# Fitting a Minibinder to a DUF2793 Domain-Containing Protein

A binding site that mixes nonpolar side chains, acidic groups and exposed backbone poses a chemical problem: a partner must cover the greasy surface while satisfying the polar groups from which it displaces water. The target here, a DUF2793 domain-containing protein from Devosiaceae, presented such a site across its N-terminal loop, an adjoining helix and several strand and loop segments. The starting binder was a helical protein of 70 residues.

Target sequence: MIVHDNSILEALLRGATHYLDLGNGAEAAVYYGIDGGAAMLAPNGTRRSGRWVMSSTGYHVDWEGGPSADWQIDIEPGRIGYRDGDGVEKGRVTKIVPGNAIAA

Starting binder: MSEEEKKKVEKLLKRVFRKHFPENYKLLEALLEDEETSEILARILKYNAEKKNDKELAKAYKAFREMKKQ

Co-folded model of the target and the binder:
Amino acid sequence: MIVHDNSILEALLRGATHYLDLGNGAEAAVYYGIDGGAAMLAPNGTRRSGRWVMSSTGYHVDWEGGPSADWQIDIEPGRIGYRDGDGVEKGRVTKIVPGNAIAA
Amino acid sequence: MSEEEKKKVEKLLKRVFRKHFPENYKLLEALLEDEETSEILARILKYNAEKKNDKELAKAYKAFREMKKQ
């Protein structure tokens, strides 16, 4: 079930770190900052910074240097996936923790 | 917690979701079916109770946490 309610979606994102399984053992982490800042620790250890906002269809993330994309979260029992603006699942959320768990 | 008390908590959660999260009220069923997703339910309730300063959401959060202690 796609999360359309902004109050639910914001509760999942704002001030929390998402750990992501991107497939084939590739893992990433993304922090969605309280102030609208965003940070990622990519599978190769590269760090990226950006900004995020709520949108009418989900949320939007602008990474410095790109990409910029719309996202949605899909929740089923025992499974949290995320989808791009074309509806394509790009990975699974394996853990959500409060705070910035990837701060340097 | 008795079966009657669990039914009261579930009824409260259903009412809260229909009132506060009308675009996704059916999400509640998915969040209750698995223990991993049930902690997401707690996060949704707590975050919105605090953000909205809403006593009904706070009551639902506390009731849900008590139900899960069993």
């Amino acid at each position: 079930m796609i999360v359309h309610d902004n109050s639910i979606l914001e509760a999942l994102l704002r001030g929390a770190t998402h750990y992501l399984d991107l497939g084939n053992g590739a893992e990433a982490a993304v922090y969605y900052g309280i102030d609208g800042g965003a940070a990622m620790l990519a599978p190769n250890g590269t760090r990226r910074s950006g900004r995020w906002v709520m949108s009418s269809t989900g949320y939007h993330v602008d990474w410095e240097g790109g990409p910029s994309a719309d996202w949605q979260i899909d929740i089923e029992p025992g499974r949290i996936g995320y989808r791009d603006g074309d509806g394509v699942e790009k990975g699974r959320v394996t853990k959500i923790v409060p705070g910035n768990a990837i701060a340097a | 917690m008795s079966e009657e008390e669990k039914k009261k908590v579930e009824k409260l959660l259903k009412r809260v979701f229909r009132k506060h999260f009308p675009e996704n009220y059916k999400l509640l069923e998915a969040l209750l079916e698995d223990e991993e997703t049930s902690e997401i339910l707690a996060r949704i309730l707590k975050y919105n109770a605090e953000k909205k300063n809403d006593k009904e959401l706070a009551k639902a959060y506390k009731a849900f946490r008590e139900m899960k202690k069993q």

All structures and binding outcomes described here were computed, and none was measured. Each mutant was made from, and compared with, the best design up to that point, called the parent. Mutations always refer to the binder.

## Mutant 1: Y47Q

Owing to Y47Q, the complex was predicted to weaken. In binder helix 3, Tyr47 had lain against target Glu10, Ala11 and Arg14, whereas glutamine reached only Ala11. A flat ring probably covered this face of the target helix better than a flexible amide could. The parent was retained.

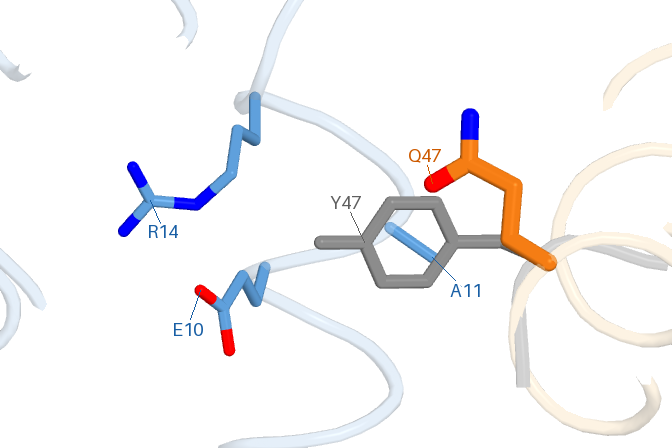
Y47Q beside target Glu10, Ala11 and Arg14, with the old side chain in gray, the new one in orange and target residues in blue. Here and below, any dashes link polar atoms that lie close in one sampled model; the discussion ignores those that don't recur across predictions.

## Mutant 2: D34S and N48A

With D34S and N48A in place, the modelled binder fell far short of the parent. Binder loop residue Asp34 had rested on target Pro77 and Gly78, but serine only grazed Gly78. In helix 3, alanine lost the hydrogen bond from binder Asn48 to the backbone of target Ser7. Both shortened side chains gave up contacts, so either could have caused the loss.

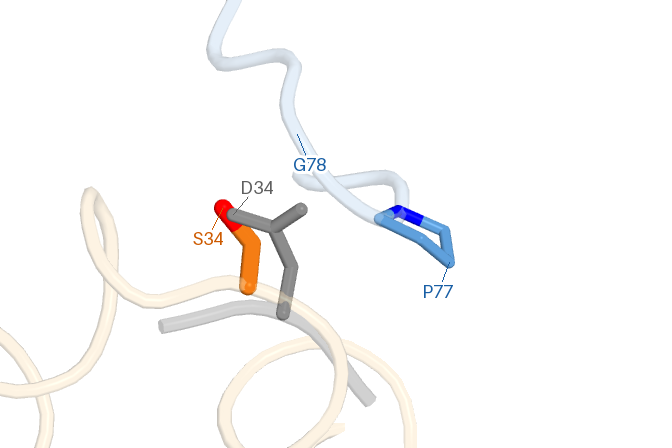
D34S beside target Pro77 and Gly78.

## Mutant 3: L27R and D34E

The sequence containing L27R and D34E was predicted to bind much more loosely. In binder helix 2, Leu27 had touched target Met1, Ile8 and Ile75; arginine lost Ile8. Binder Glu34 stayed against target Pro77 and hydrogen-bonded to the Gly78 backbone. Placing a charge among nonpolar side chains was a plausible cost, although the two mutations were not separated.

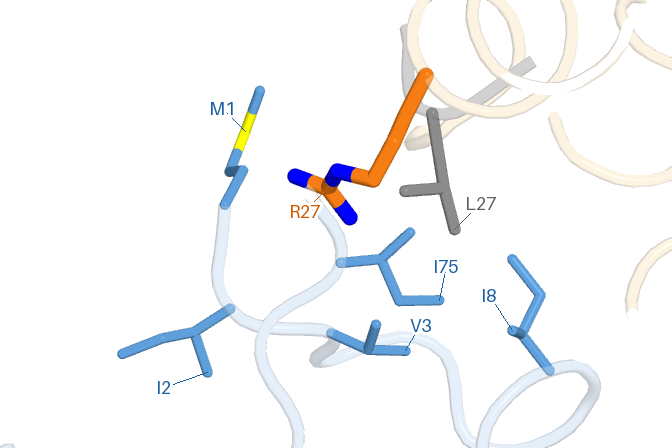
L27R among target Met1, Ile2, Val3, Ile8 and Ile75.

## Mutant 4: R43L

After R43L, the computed complex remained about as stable as before. This helix 3 position exchanged its contact with target Ala11 for one with Ile96, and binder Tyr47 gained a hydrogen bond to target Glu10. The exchange appeared roughly even, and arginine was kept.

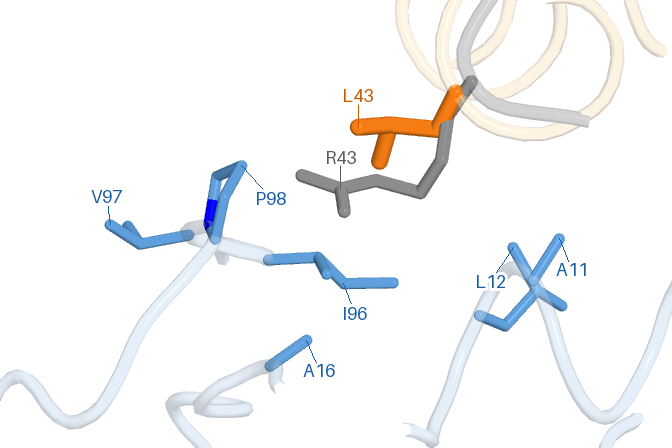
R43L near target Ala11, Leu12 and Ile96.

## Mutant 5: E23K and I40T

With E23K and I40T in place, the binder was predicted to outbind the parent. Binder loop residue Glu23 had held a negative charge near target Asp5; lysine removed that pairing and lay against His4 and Asp5. In helix 3, Ile40 had touched target Leu12, Ile80 and Ile96, while the smaller threonine kept only Ile80. Relief of repulsion may have outweighed the lost packing, but neither mutation was tested alone. Both were carried forward.

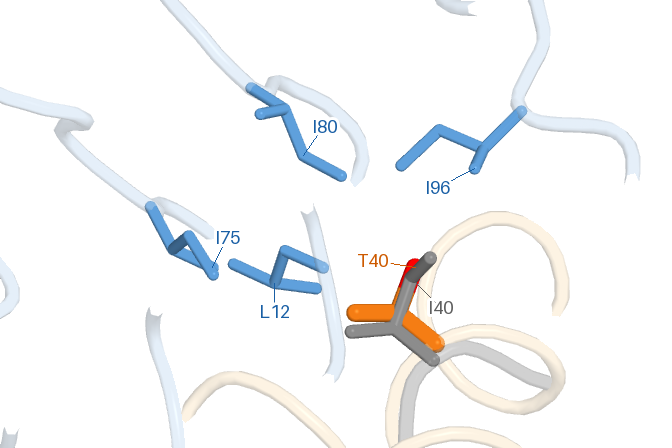
I40T near target Leu12, Ile75, Ile80 and Ile96.

## Mutant 6: Y47V and N48S

The sequence containing Y47V and N48S bound far more loosely in the model. Valine retained contact with target Ala11 but lost the packing and hydrogen bond that tyrosine had made with Glu10. Serine merely brushed target Ser7 and Ala11, without the asparagine's bond to the Ser7 backbone. These neighboring side chains were probably too short to grip the target helix.

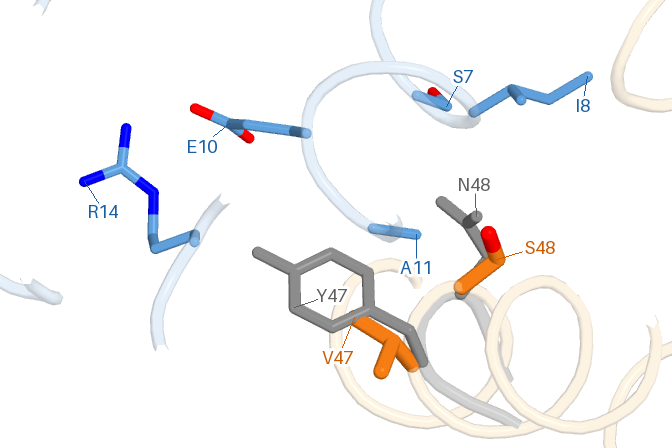
Y47V and N48S facing target Ser7, Ile8, Glu10, Ala11 and Arg14.

## Mutant 7: E33K and T37D

Owing to E33K and T37D, the predicted complex strengthened. In binder helix 2, Lys33 touched target Pro77 as glutamate had. In helix 3, Asp37 gave up threonine's contact with target Gly78 and only skimmed Ile80, while binder Asp34 gained a hydrogen bond to the Gly78 backbone. Lysine may have suited the vicinity of acidic target Glu76, but the contacts did not clearly explain the gain. This double mutant became the parent.

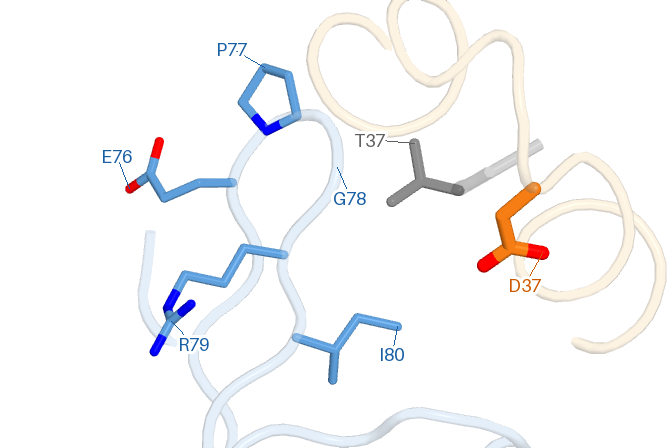
T37D beside the target segment from Glu76 to Ile80.

## Mutant 8: A30E and R43L

With A30E and R43L in place, the modelled binder appeared to match the parent. In helix 2, Ala30 had sat against target Glu76 and Pro77, whereas glutamate made only a glancing contact with Met1. Binder Leu43 traded arginine's hydrogen bond to the target Ala11 backbone for nonpolar contact with Leu12. Gains and losses may have offset each other, and neither mutation was kept.

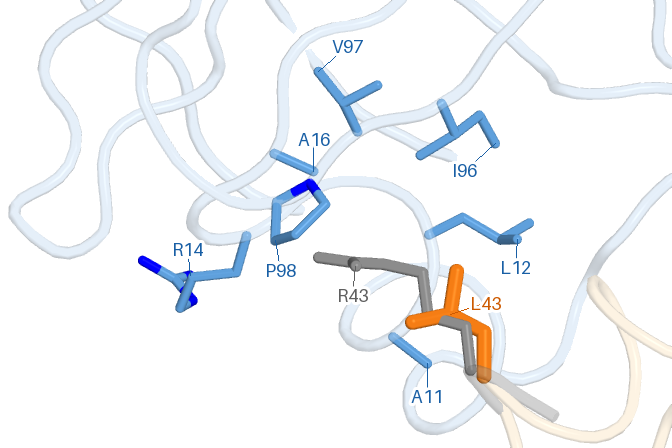
R43L near target Ala11, Leu12, Arg14 and Ile96.

## Mutant 9: K33Q and K52R

The sequence containing K33Q and K52R bound with essentially unchanged predicted tightness. Glutamine preserved the contact with target Pro77. In helix 3, Arg52 hydrogen-bonded to target Ser7, which lysine had scarcely reached. Surface hydrogen bonds compete with water, which may explain why the addition brought no evident benefit. The parent stood.

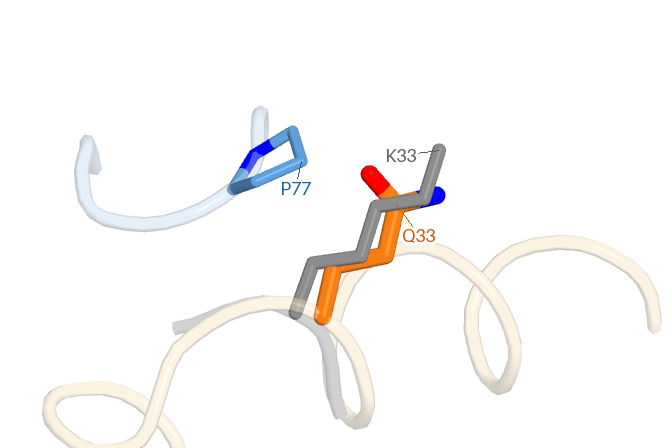
K33Q beside target Pro77.

## Mutant 10: N48Q

Following N48Q, the complex was expected to hold about as well as before. Glutamine, like asparagine, touched target Ser7 and hydrogen-bonded to its backbone. Alanine and serine had both lost this bond in poorly performing double mutants, suggesting that an amide able to reach the backbone mattered more than its exact length. Asn48 was retained.

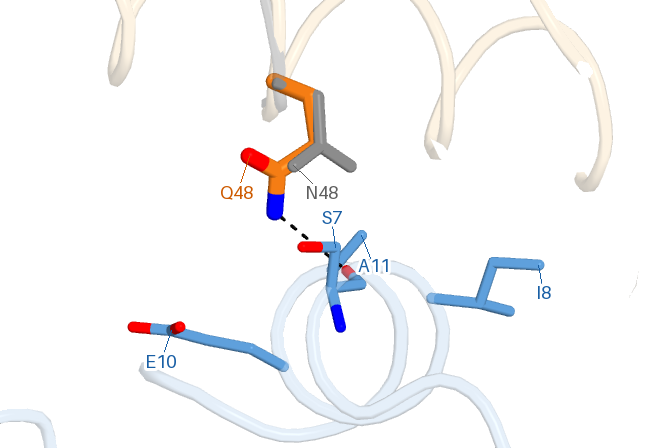
N48Q facing target Ser7, Ile8, Glu10 and Ala11.

## Mutant 11: L31M

With L31M in place, the binder was computed to be roughly level with the parent. Both side chains extended from helix 2 to target Ile75. Methionine apparently supplied a comparable nonpolar surface, and leucine stayed.

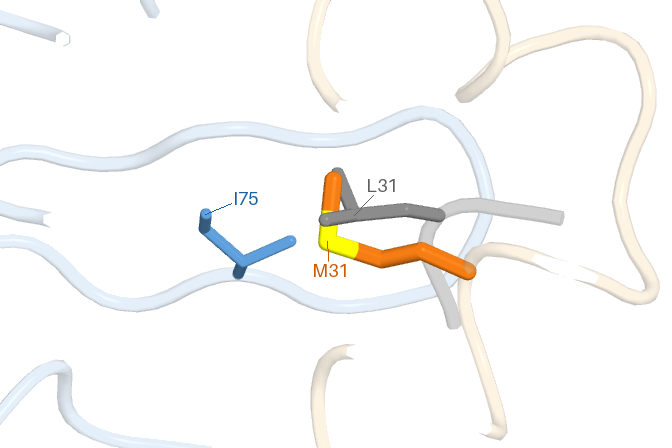
L31M beside target Ile75.

## Mutant 12: L41I and Y47H

The sequence containing L41I and Y47H was predicted to bind about as tightly as the parent. Position 41 in helix 3 made no lasting target contact with either side chain. Binder His47 preserved tyrosine's contacts with target Glu10 and Ala11, suggesting that a smaller aromatic ring could serve where glutamine had not. Neither mutation was adopted.

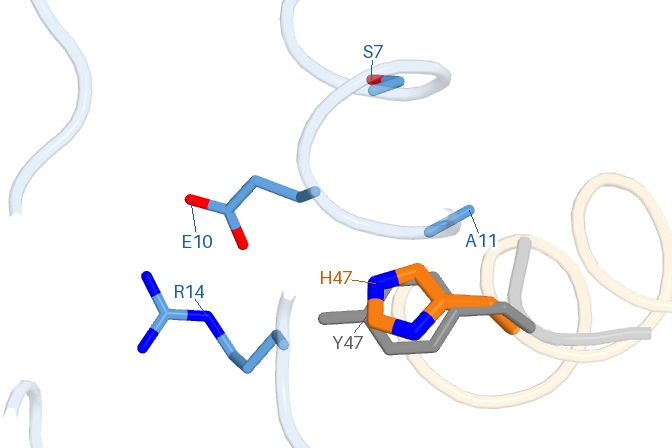
Y47H near target Ser7, Glu10, Ala11 and Arg14.

## Mutant 13: K23Y

Owing to K23Y, the modelled complex weakened. Lysine had lain along target His4 and Asp5, but tyrosine hardly met either. This single mutation showed that position 23 mattered in its own right, probably because a flexible, positive side chain suited the acidic target loop better than a neutral ring. Lysine was kept.

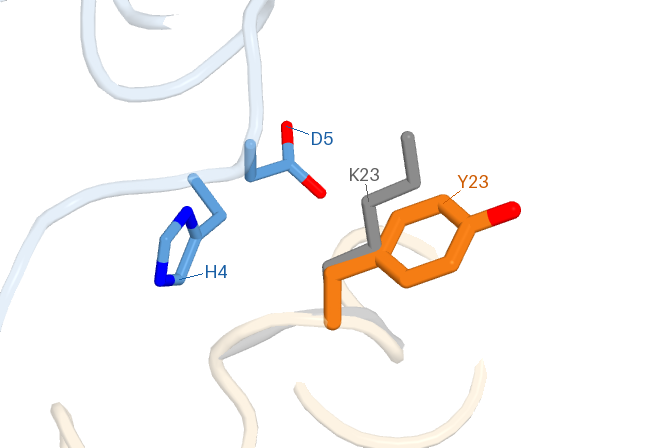
K23Y beside target His4 and Asp5.

## Mutant 14: A30V

With A30V in place, the binder surpassed the parent in predicted affinity. Valine kept alanine's contacts with target Glu76 and Pro77 and also reached Ile75, although binder Leu31 lost its own contact there. Among other shifts, binder Asp37 replaced Asp34 in bonding to the target Gly78 backbone, and binder Tyr47 regained its hydrogen bond to target Glu10. Valine's two extra methyl groups probably filled nonpolar space that the longer, charged glutamate had not used. A30V was carried forward.

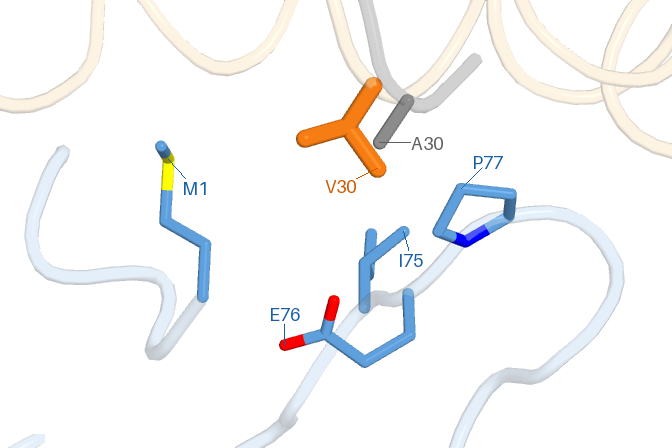
A30V among target Met1, Ile75, Glu76 and Pro77.

## Mutant 15: F21M

The sequence containing F21M showed little change in computed binding. Binder loop residue Phe21 had covered target Asp5, Ser7 and Ile8, and methionine kept all but Ser7. A sizable nonpolar side chain seemed sufficient even without a ring. Phenylalanine remained in the parent.

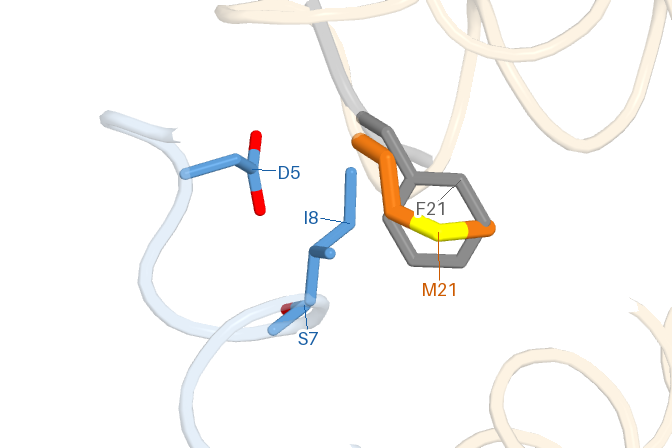
F21M beside target Asp5, Ser7 and Ile8.

## Mutant 16: K23R

After K23R, the complex stayed about as strong in the prediction. Arginine preserved the contacts with target His4 and Asp5 and added a hydrogen bond to the His4 backbone. The positive charge shared with lysine probably counted for more than the extra bond, and the parent was unchanged.

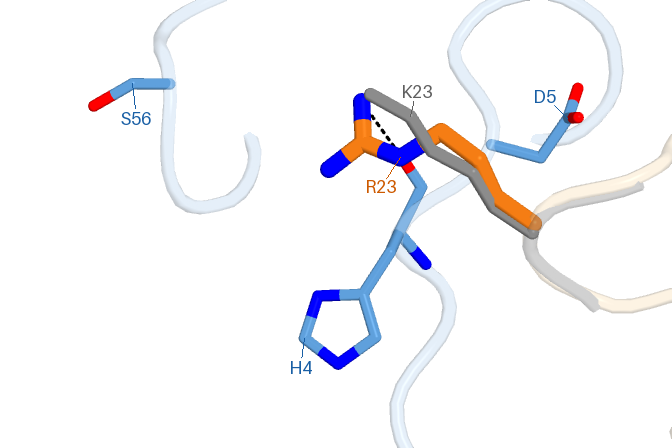
K23R near target His4, Asp5 and Ser56.

## Mutant 17: N24Y and K33R

With N24Y and K33R in place, the binder was predicted to underperform the parent by a wide margin. Binder loop residue Asn24 had hydrogen-bonded to the backbone of target Ile2, His4 and Asp5. Tyrosine added contacts with target Met1 and Ile8 but lost the Ile2 bond, and neighboring binder residues Phe21 and Lys23 lost contacts too. The bulky ring may have disturbed a closely fitted loop. However, binder Arg33 also lost contact with target Pro77, so the cause was not isolated.

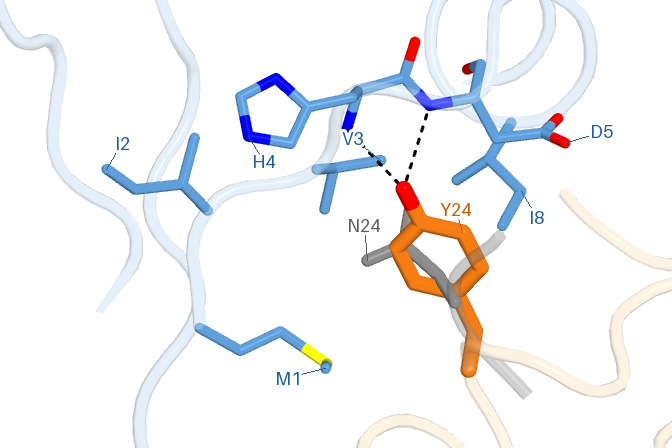
N24Y beside target Met1 through Asp5 and Ile8.

## Mutant 18: Y47H

The sequence containing Y47H alone had about the same predicted affinity as the parent. Histidine lost tyrosine's hydrogen bond to target Glu10 but still rested against Glu10 and Ala11. Ring packing therefore seemed more important than the hydroxyl group. Tyrosine was retained.

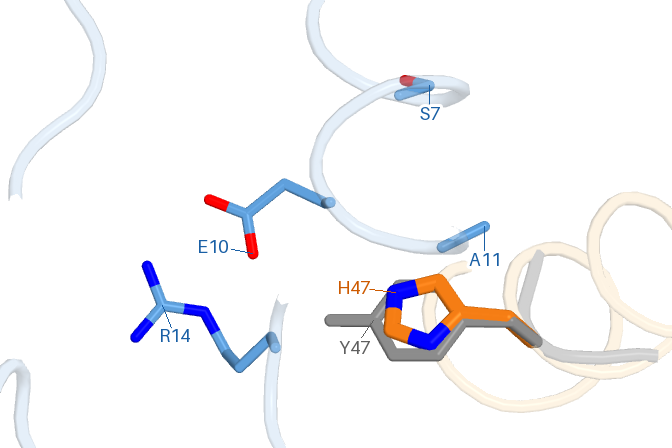
Y47H facing target Ser7, Glu10, Ala11 and Arg14.

## Mutant 19: K23E and D37T

Owing to K23E and D37T, both returns to starting residues, the computed complex weakened. Glutamate lost contact with target His4 and put a negative charge back beside Asp5. Threonine gave up aspartate's hydrogen bond to the target Gly78 backbone and only grazed Glu76 and Gly78. Either reversal could have contributed, and neither was kept.

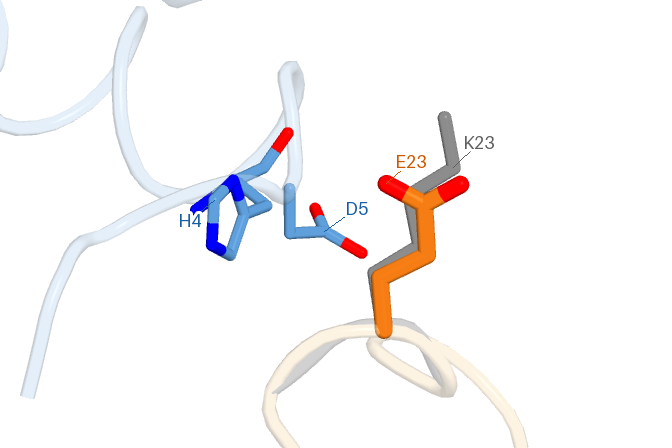
K23E beside target His4 and Asp5.

## The final design

The best design was mutant 14, which carried E23K, A30V, E33K, T37D and I40T. It was predicted to bind far better than the starting sequence, and its interface was modelled with confidence.

Final binder: MSEEEKKKVEKLLKRVFRKHFPKNYKLLEVLLKDEEDSETLARILKYNAEKKNDKELAKAYKAFREMKKQ

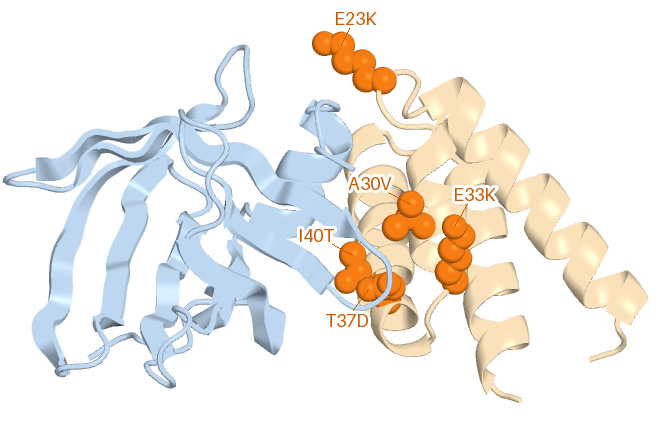
The whole final complex, with the target in pale blue, the binder in pale orange and side chains that differ from the start as orange spheres.

## What this target wants from a binder

At the target's N-terminal loop, the predictions favored lysine or arginine at binder position 23, near target Asp5, and a sizable nonpolar residue at position 21. Binder Asn24 supplied a compact hydrogen-bonding partner for the exposed backbone.

Around target Ile75 and Pro77, they favored nonpolar side chains on binder helix 2: leucine at 27, valine at 30, and leucine or methionine at 31. The best design also placed binder Asp34 and Asp37 by target Gly78, although Asp37 showed its benefit only together with Lys33.

Along the target helix, they favored tyrosine or histidine at binder position 47 and an amide, asparagine or glutamine, at 48. Position 43 accepted either arginine or leucine.

The clearest choices to avoid were tyrosine at 23 and glutamine at 47. Double mutants also cautioned, less directly, against an acid at 23, bulk at 24, charge at 27 and shortened side chains at 34, 47 and 48. An added hydrogen bond did not by itself ensure stronger predicted binding; compatible charge and close fit appeared to be better guides.